Nanobody replacements at a methionine-bearing strand of a DUF3467 protein

A methionine on a β-strand, offering a flexible, water-avoiding side chain, marked the site on this target, a DUF3467 domain-containing protein from Methanosarcinales. The binder was a nanobody. All structures and binding outcomes here were computed by a model, and none came from an experiment.

Target sequence: MDKENKTEQTAEKVKRIDFTFYSNLAMVSCSDSDFFIDFMQGPPEGDALSTARIFMAPEHAKRVLKALEKVITEFEERKQVQEE

Starting nanobody: QVQLVESGGGLVRTGGSLRLSCAASGSRSGQYLFKWYRQAPGLQREWIATIFPFNDPSYASSVEGRFTGSRENEETVYLYLNNLEPEDTAVYYCEVYVNRFNRNYWGQGTQVTVSS

Folding the sequences together gives this model.
Amino acid sequence: MDKENKTEQTAEKVKRIDFTFYSNLAMVSCSDSDFFIDFMQGPPEGDALSTARIFMAPEHAKRVLKALEKVITEFEERKQVQEE
Amino acid sequence: QVQLVESGGGLVRTGGSLRLSCAASGSRSGQYLFKWYRQAPGLQREWIATIFPFNDPSYASSVEGRFTGSRENEETVYLYLNNLEPEDTAVYYCEVYVNRFNRNYWGQGTQVTVSS
Repeated sequence: MDKENKTEQTAEKVKRIDFTFYSNLAMVSCSDSDFFIDFMQGPPEGDALSTARIFMAPEHAKRVLKALEKVITEFEERKQVQEE
Repeated sequence: QVQLVESGGGLVRTGGSLRLSCAASGSRSGQYLFKWYRQAPGLQREWIATIFPFNDPSYASSVEGRFTGSRENEETVYLYLNNLEPEDTAVYYCEVYVNRFNRNYWGQGTQVTVSS
């Protein structure tokens, strides 16, 4: 006896993306206990800037720095091979 | 508190060059976004350049190719004025945005006078 037409649907868990923000400018700073990055978007004149501020503990900021450096290095290496 | 000191203005002949500087004091952390403006008598203040922390400077079309902005360090920027014309005569102002404080600060301005 075949169980035709009965497909058990498995709910797929996906990561939640709360917002998406394009940034063409960034500024970095710290307070006494946190690092933060202001991701900004605006025209060259800087008249109207939209900003998303991300706070991080110092150790997490160090991990983000390392991760970004690694990905950028791989990108640049791929670009160099294509131009040879 | 951040204090701005502009300098380098003066009298120069048409075709001459000047270097303006803007130095911000009072903060050692966070980044500074600098803008240069100018105001001739009887006119509205005009944006002329933005010097970003990481990006190349941006310029108003009226000065692009003649003026060059650069950053010496985190708190000091220059504006090189080349091929000056009498129409460039104005008080030149520096503004800084300090992201740590989410605040803007203005200098007192420096006079540039271009004679024919």

Numbering runs sequentially along each chain, without an antibody scheme. Target residues are labelled as such, and all others are the nanobody's. In the starting model, all three binding loops (CDR1, CDR2 and CDR3) converged on target Met27, while CDR2 and framework Trp47 also reached the target loop around Pro44. Each variant was built from the current lead, initially this starting design, and compared with it.

1. Computationally, the binder carrying tryptophan in place of Gln31 and asparagine in place of Tyr32 bound far less favorably than the current lead. In CDR1, Gln31 had rested against target Met27 and Val28 and hydrogen-bonded to the latter's backbone, while Tyr32 only grazed target Met27. The variant could not be placed reliably. A bulky indole may have crowded the strand, but either replacement could have been responsible.

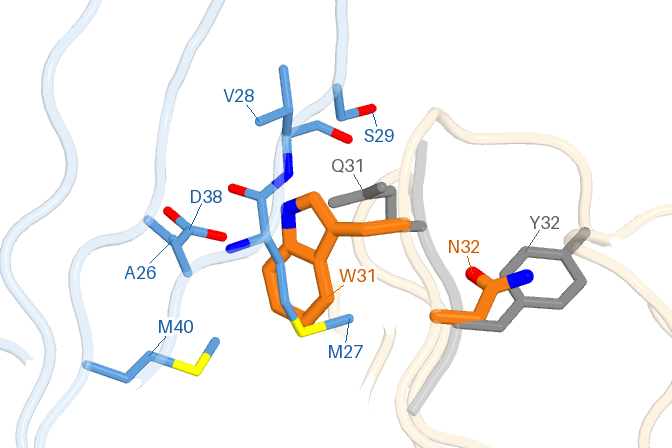
Trp31 and Asn32 laid onto the earlier pose near target Met27 and Val28, with old side chains gray, new ones orange and target residues blue. Here and below, any dashes link polar atoms that lie close in one sampled model; the text follows the consensus of the predictions, so the two can differ.

2. Alanine in place of Ser29 and tyrosine in place of Phe54 came next, and predicted binding worsened sharply. Ser29 had only brushed the target, whereas Phe54 of CDR2 had lain against target Ala26 and Val28. No dependable pose emerged. A hydroxyl might be costly beside those nonpolar residues, although its effect was not isolated.

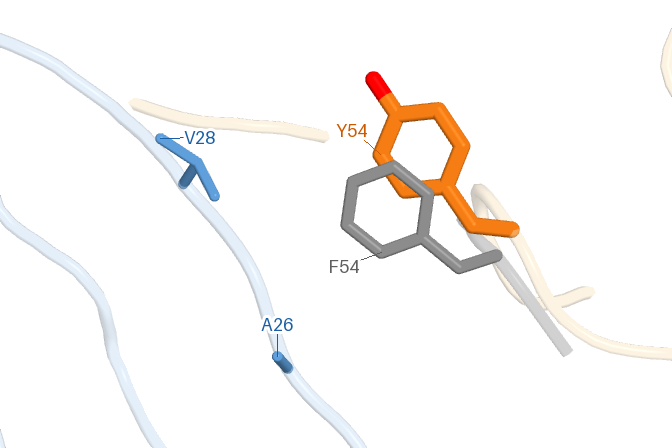
Tyr54 laid onto the earlier pose beside target Ala26 and Val28.

3. The variant with glutamate in place of both Lys35 and Pro53 was predicted to be much the weaker binder, and its position was uncertain. Lys35 had hovered near target Glu45, Gly46 and Asp47, and Pro53 had pressed on target Met27. Negative charge plausibly suited neither an acidic loop nor a greasy methionine.

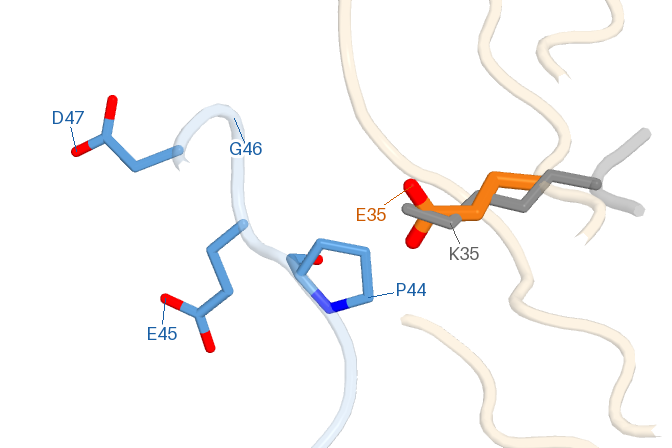
Glutamate in place of Lys35, with the target loop from Pro44 to Asp47.

4. With alanine in place of Ser29 and asparagine in place of Tyr32, modelled binding compared very poorly with the current lead's, and no trustworthy pose was found. Both original residues had made only glancing contact, which left the loss unexplained. Each replacement had appeared in variant 1 or 2, a further reason not to blame Trp31 or Tyr54 alone.

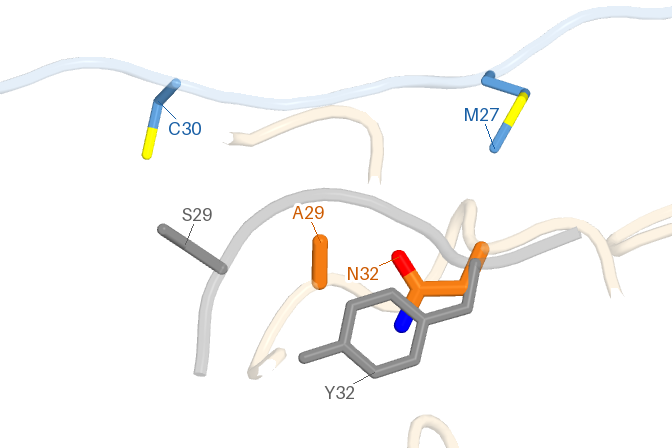
Ala29 and Asn32 laid onto the earlier pose near target Met27 and Cys30.

5. For asparagine in place of Gln31 and arginine in place of Tyr32, the prediction was that binding worsened. The model could not settle on a pose. Asparagine kept the amide but shortened it by one carbon, perhaps misplacing the hydrogen bond to target Val28, while arginine put charge near target Met27.

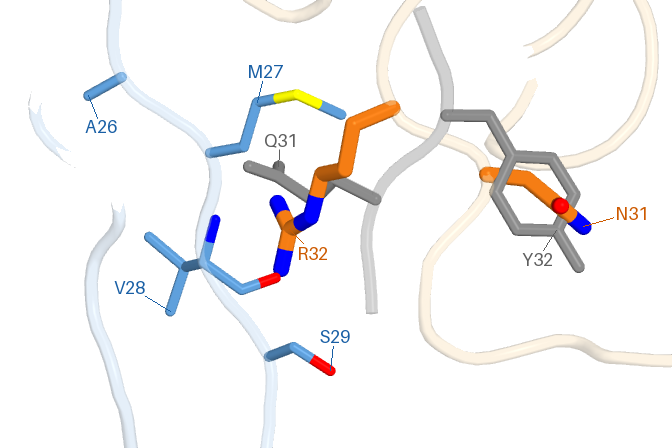
Asn31 and Arg32 laid onto the earlier pose along target Ala26 to Ser29.

6. The variant with tyrosine in place of Ser29 and threonine in place of Gly30 was predicted to be the stronger binder. Where serine had hardly reached the target, Tyr29 lay against target Cys30, formed a backbone-to-backbone hydrogen bond with it, and bonded through its own backbone to target Ser29. Thr30, like the glycine, only skimmed target Val28 and Ser29, though it may have stiffened the loop. The pair was carried forward into the current lead.

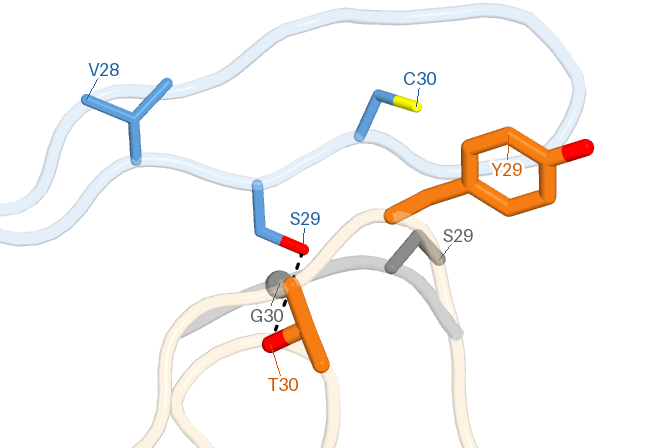
Tyr29 and Thr30 beside target Val28, Ser29 and Cys30.

7. Computationally, the binder carrying phenylalanine in place of Tyr29 bound far less favorably, and it had no reliable pose. Only a hydroxyl had been removed. Because the hydrogen bonds from Tyr29 to target Ser29 and Cys30 used its backbone, the contacts did not explain this sensitivity.

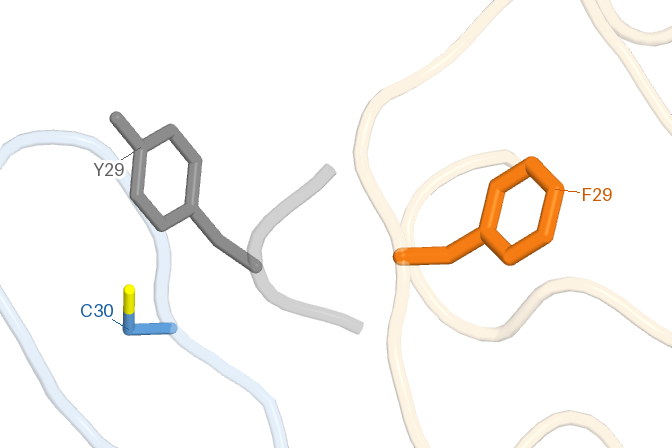
Phe29 laid onto the earlier pose next to target Cys30.

8. Lysine in place of Leu33 and glutamine in place of Asn99 were tried together, and predicted binding fell steeply. Both original residues had leaned on target Met27, and Asn99 of CDR3 had also hydrogen-bonded to that residue's backbone and to target Asp38 and Arg53. The variant could not be docked with confidence. Charge beside the methionine or an overlong amide could each have upset this cluster.

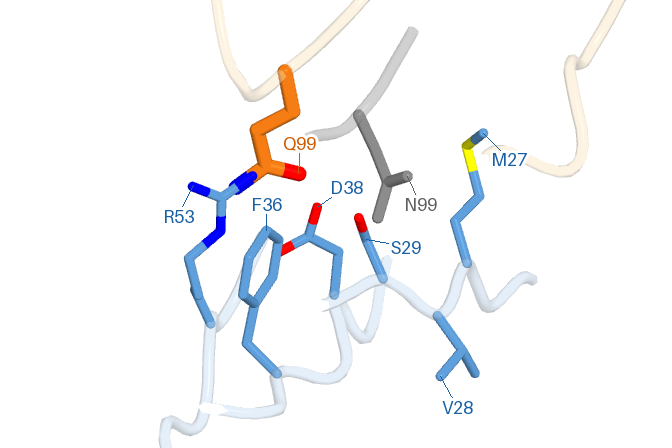
Gln99 laid onto the earlier pose among target Met27, Asp38 and Arg53.

9. The variant with serine in place of Gln31 was the stronger binder in the model. Serine kept the contact with target Met27 and the hydrogen bond to the backbone of target Val28, and added a backbone-to-backbone bond there. Phe54 also regained contact with target Ala26 and Val28. A short polar side chain probably let the loop approach the strand more closely. Ser31 joined the current lead.

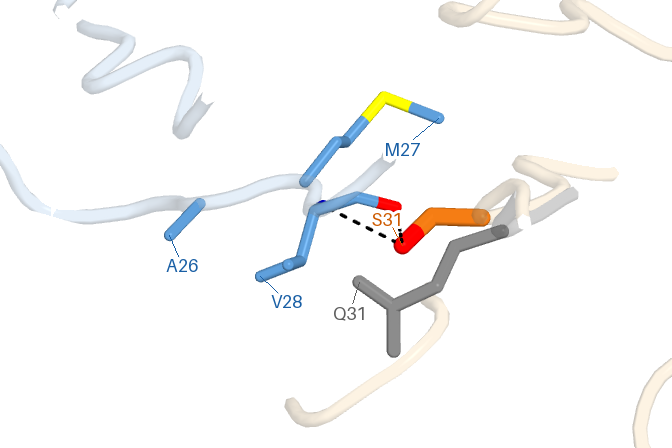
Serine in place of Gln31, beside target Ala26, Met27 and Val28.

10. With phenylalanine in place of Tyr29 and serine in place of Thr30, computed binding compared very unfavorably, and the pose was unresolved. Tyr29 had held target Ser29 and Cys30, while Thr30 had made only light contact. Phe29 alone had caused a similar loss in variant 7, so little could be learned about Ser30.

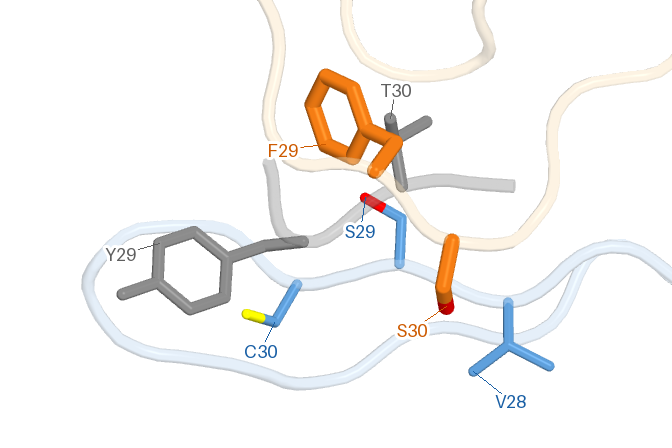
Phe29 and Ser30 laid onto the earlier pose near target Val28 to Cys30.

11. For methionine in place of Tyr32 and glutamate in place of Thr50, predicted binding worsened. Met32 stayed as marginal to target Met27 as tyrosine had been. In CDR2, Thr50 had hydrogen-bonded to the backbone of target Glu45, but Glu50 merely grazed target Pro44. Trp47 and Ser58 lost their packing on that proline, although Asn55 gained contact with target Leu25. Repulsion from the acidic loop was a plausible cause.

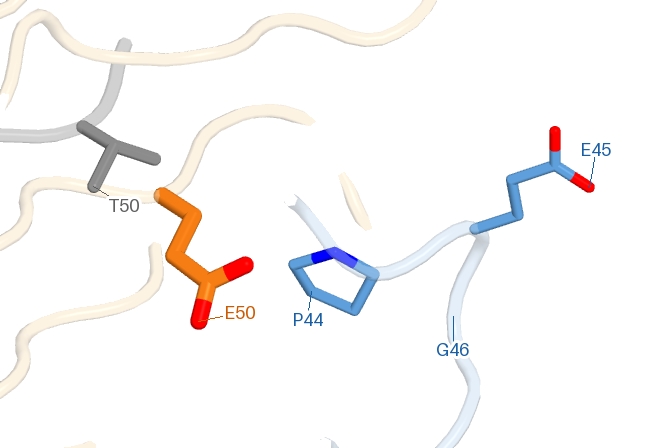
Glutamate in place of Thr50, with target Pro44, Glu45 and Gly46.

12. The variant with lysine in place of Tyr32 and glutamine in place of Asn55 was predicted to be the stronger binder. Lys32 remained peripheral, and Gln55 gave up asparagine's hydrogen bond to the backbone of target Asn24. Elsewhere, Thr30 and Arg100 gained hydrogen bonds to target Ser29, and Thr30 settled against it. Tyr29 lost its bond to that serine, Asn99 its bond to target Met27, and Trp47 its contact with target Pro44. The benefit seemed indirect, and both replacements entered the current lead.

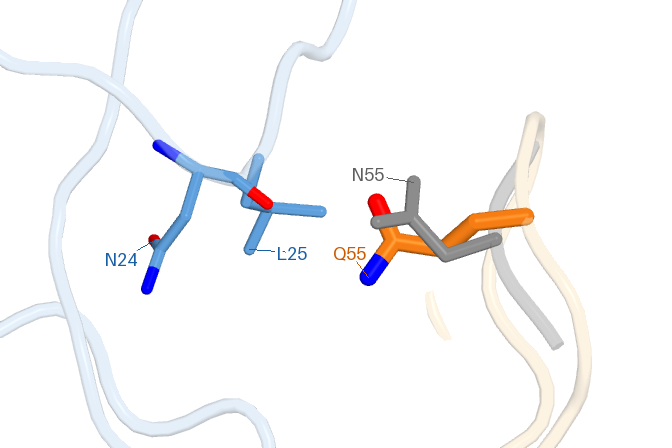
Glutamine in place of Asn55, near target Asn24 and Leu25.

13. Computationally, the binder carrying isoleucine in place of Tyr29 bound far less favorably. Isoleucine rested on target Cys30 but lacked tyrosine's backbone-to-backbone bond with it. Thr30 and Arg100 lost their packing on target Ser29, and Arg100 its hydrogen bond as well. Position 29 therefore seemed to influence how its neighbors met the strand.

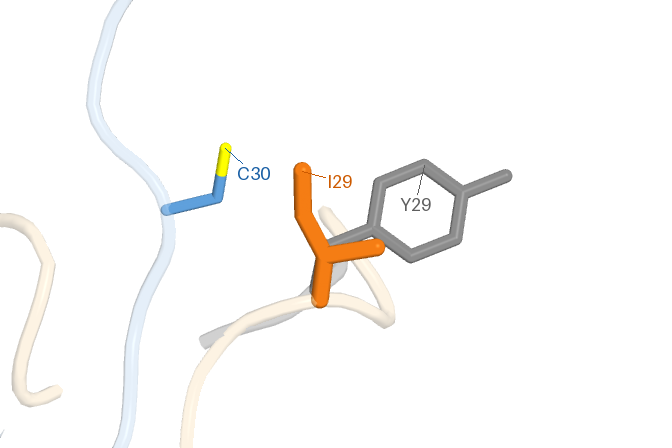
Isoleucine in place of Tyr29, beside target Cys30.

14. Asparagine in place of Thr30 and methionine in place of Ser31 followed, and predicted binding worsened greatly, with no credible pose. Thr30 had hydrogen-bonded to target Ser29, and Ser31 to the backbone of target Val28. Exchanging two adjacent hydroxyl-bearing residues for longer ones may have disturbed the close fit along the strand.

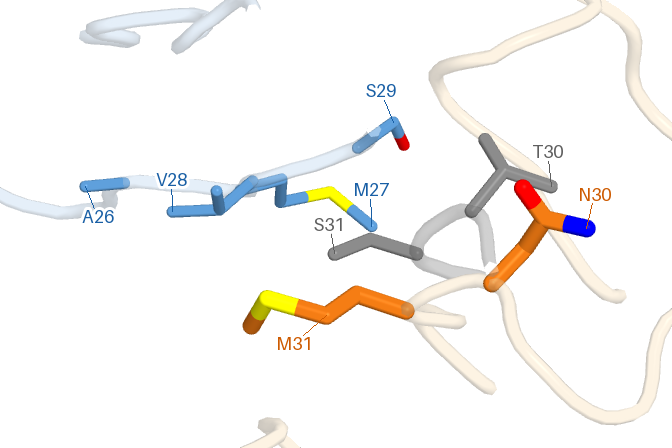
Asn30 and Met31 along target Ala26 to Ser29.

15. The variant with alanine in place of Ser31 and glutamate in place of Leu33 was modelled as a much weaker binder whose placement was uncertain. Alanine removed the hydroxyl that had bonded to target Val28, and glutamate brought charge where leucine had covered target Met27. Either might have sufficed.

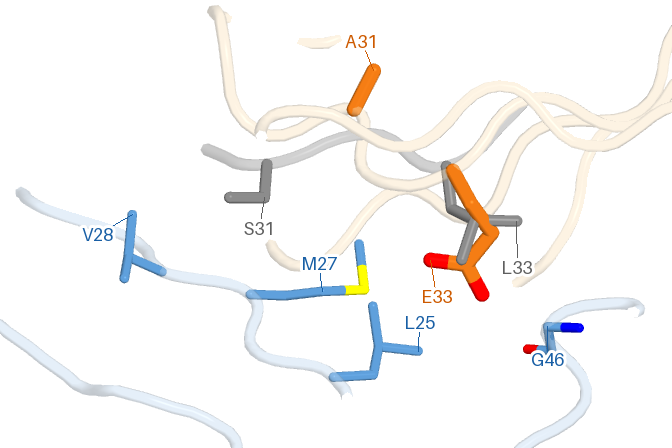
Ala31 and Glu33 laid onto the earlier pose near target Leu25, Met27 and Val28.

16. With glycine in place of Ser31, computed binding compared very poorly, and no reliable pose remained. Glycine had no side chain to rest on target Met27 and Val28 or to hydrogen-bond with the strand, and it probably loosened the loop. Smallness alone evidently did not account for serine's advantage.

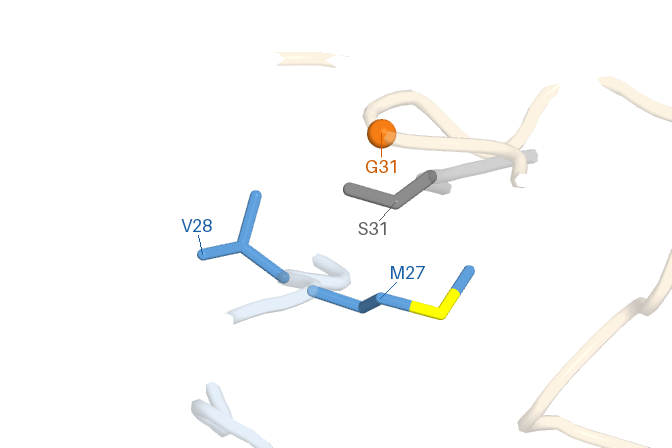
Gly31 laid onto the earlier pose beside target Met27 and Val28.

17. For alanine in place of Thr30 and leucine in place of Arg100, predicted binding worsened. Ala30 lost threonine's hydrogen bond and packing at target Ser29. In CDR3, Leu100 kept arginine's packing on target Ser29 and Phe36, but neither its hydrogen bond to that serine nor its salt bridge with target Asp34. A new bond from Asn99 to target Ser29 apparently could not compensate.

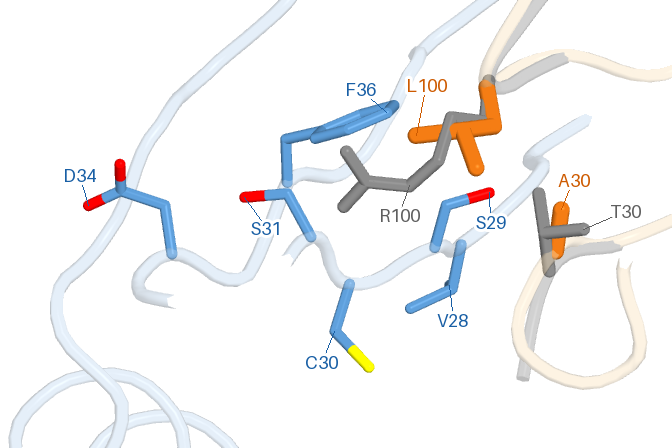
Ala30 and Leu100 near target Ser29, Asp34 and Phe36.

18. The variant with lysine in place of Thr50 and methionine in place of Asn99 was predicted to be far weaker and could not be positioned reliably. Thr50 had nestled against target Glu45 and bonded to its backbone, a role for which lysine may have been too long despite its complementary charge. Methionine lacked the amide through which Asn99 had engaged target Asp38.

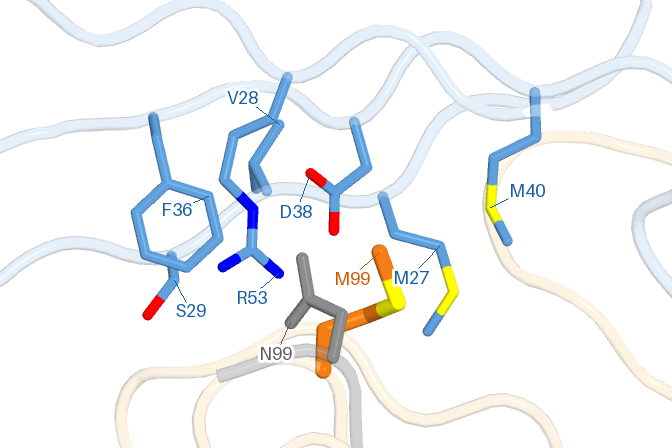
Met99 laid onto the earlier pose among target Met27, Asp38 and Arg53.

19. Computationally, the binder carrying methionine in place of Ser31 bound less favorably. Met31 kept the packing on target Met27 and Val28 and the backbone-to-backbone bond, but lost the side-chain hydrogen bond. Phe54 left target Ala26 and Val28, and Thr30 stopped packing on target Ser29, outweighing, it seemed, new CDR3 bonds to target Ser29 and Cys30. The loss was milder than in variant 14, suggesting that Asn30 had added harm there.

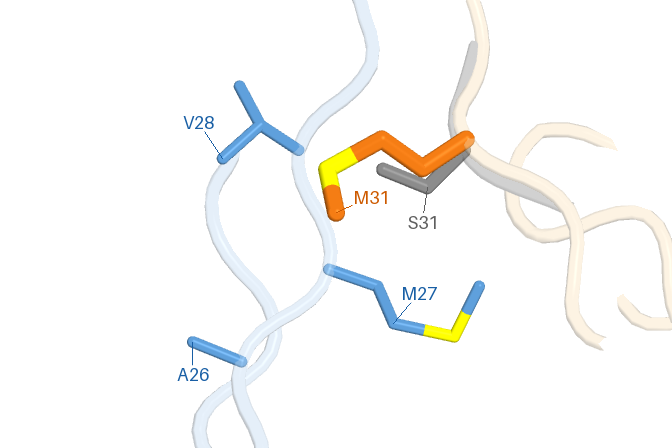
Methionine in place of Ser31, beside target Ala26, Met27 and Val28.

The best design overall was variant 12, carrying Tyr29, Thr30, Ser31, Lys32 and Gln55. It was predicted to bind far better than the starting nanobody, with moderate confidence in the modelled interface.

Final nanobody: QVQLVESGGGLVRTGGSLRLSCAASGSRYTSKLFKWYRQAPGLQREWIATIFPFQDPSYASSVEGRFTGSRENEETVYLYLNNLEPEDTAVYYCEVYVNRFNRNYWGQGTQVTVSS

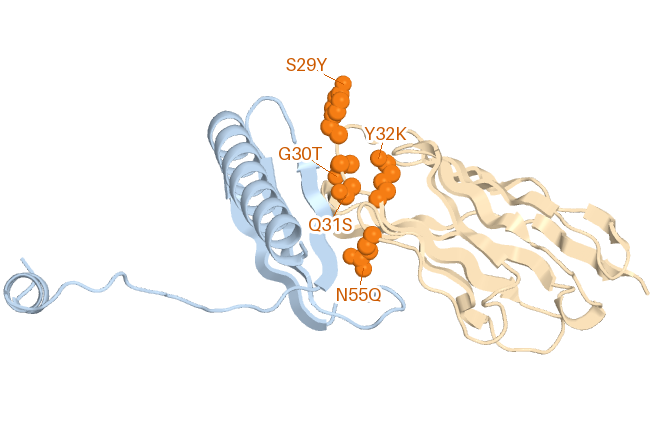
The whole final complex, with the target pale blue, the nanobody pale orange and side chains that differ from the start as orange spheres.

The predictions favored a CDR1 fitted closely to the target strand from Met27 to Cys30. Position 29 preferred tyrosine to phenylalanine or isoleucine, and position 31 preferred serine to glutamine, methionine or glycine, with Thr30 between them bonding to target Ser29. Leu33, Pro53 and Tyr97 covered target Met27, while Phe52 and Phe54 supplied aromatic packing on target Leu25, Ala26 and Val28.

Around that core, the favored design used matched polar groups: the short amide of Asn99 for target Asp38, positive Arg100 and Lys35 for target Asp34 and Asp47, and the hydroxyls of Thr50 and Ser58 for the backbone of target Glu45 and Pro44, with Trp47 alongside. On the less certain evidence of paired replacements, the predictions argued against charge at positions 33 and 53, acids facing the target's acidic loop, longer side chains at 50 and 99, and nonpolar substitutes at 30 and 100.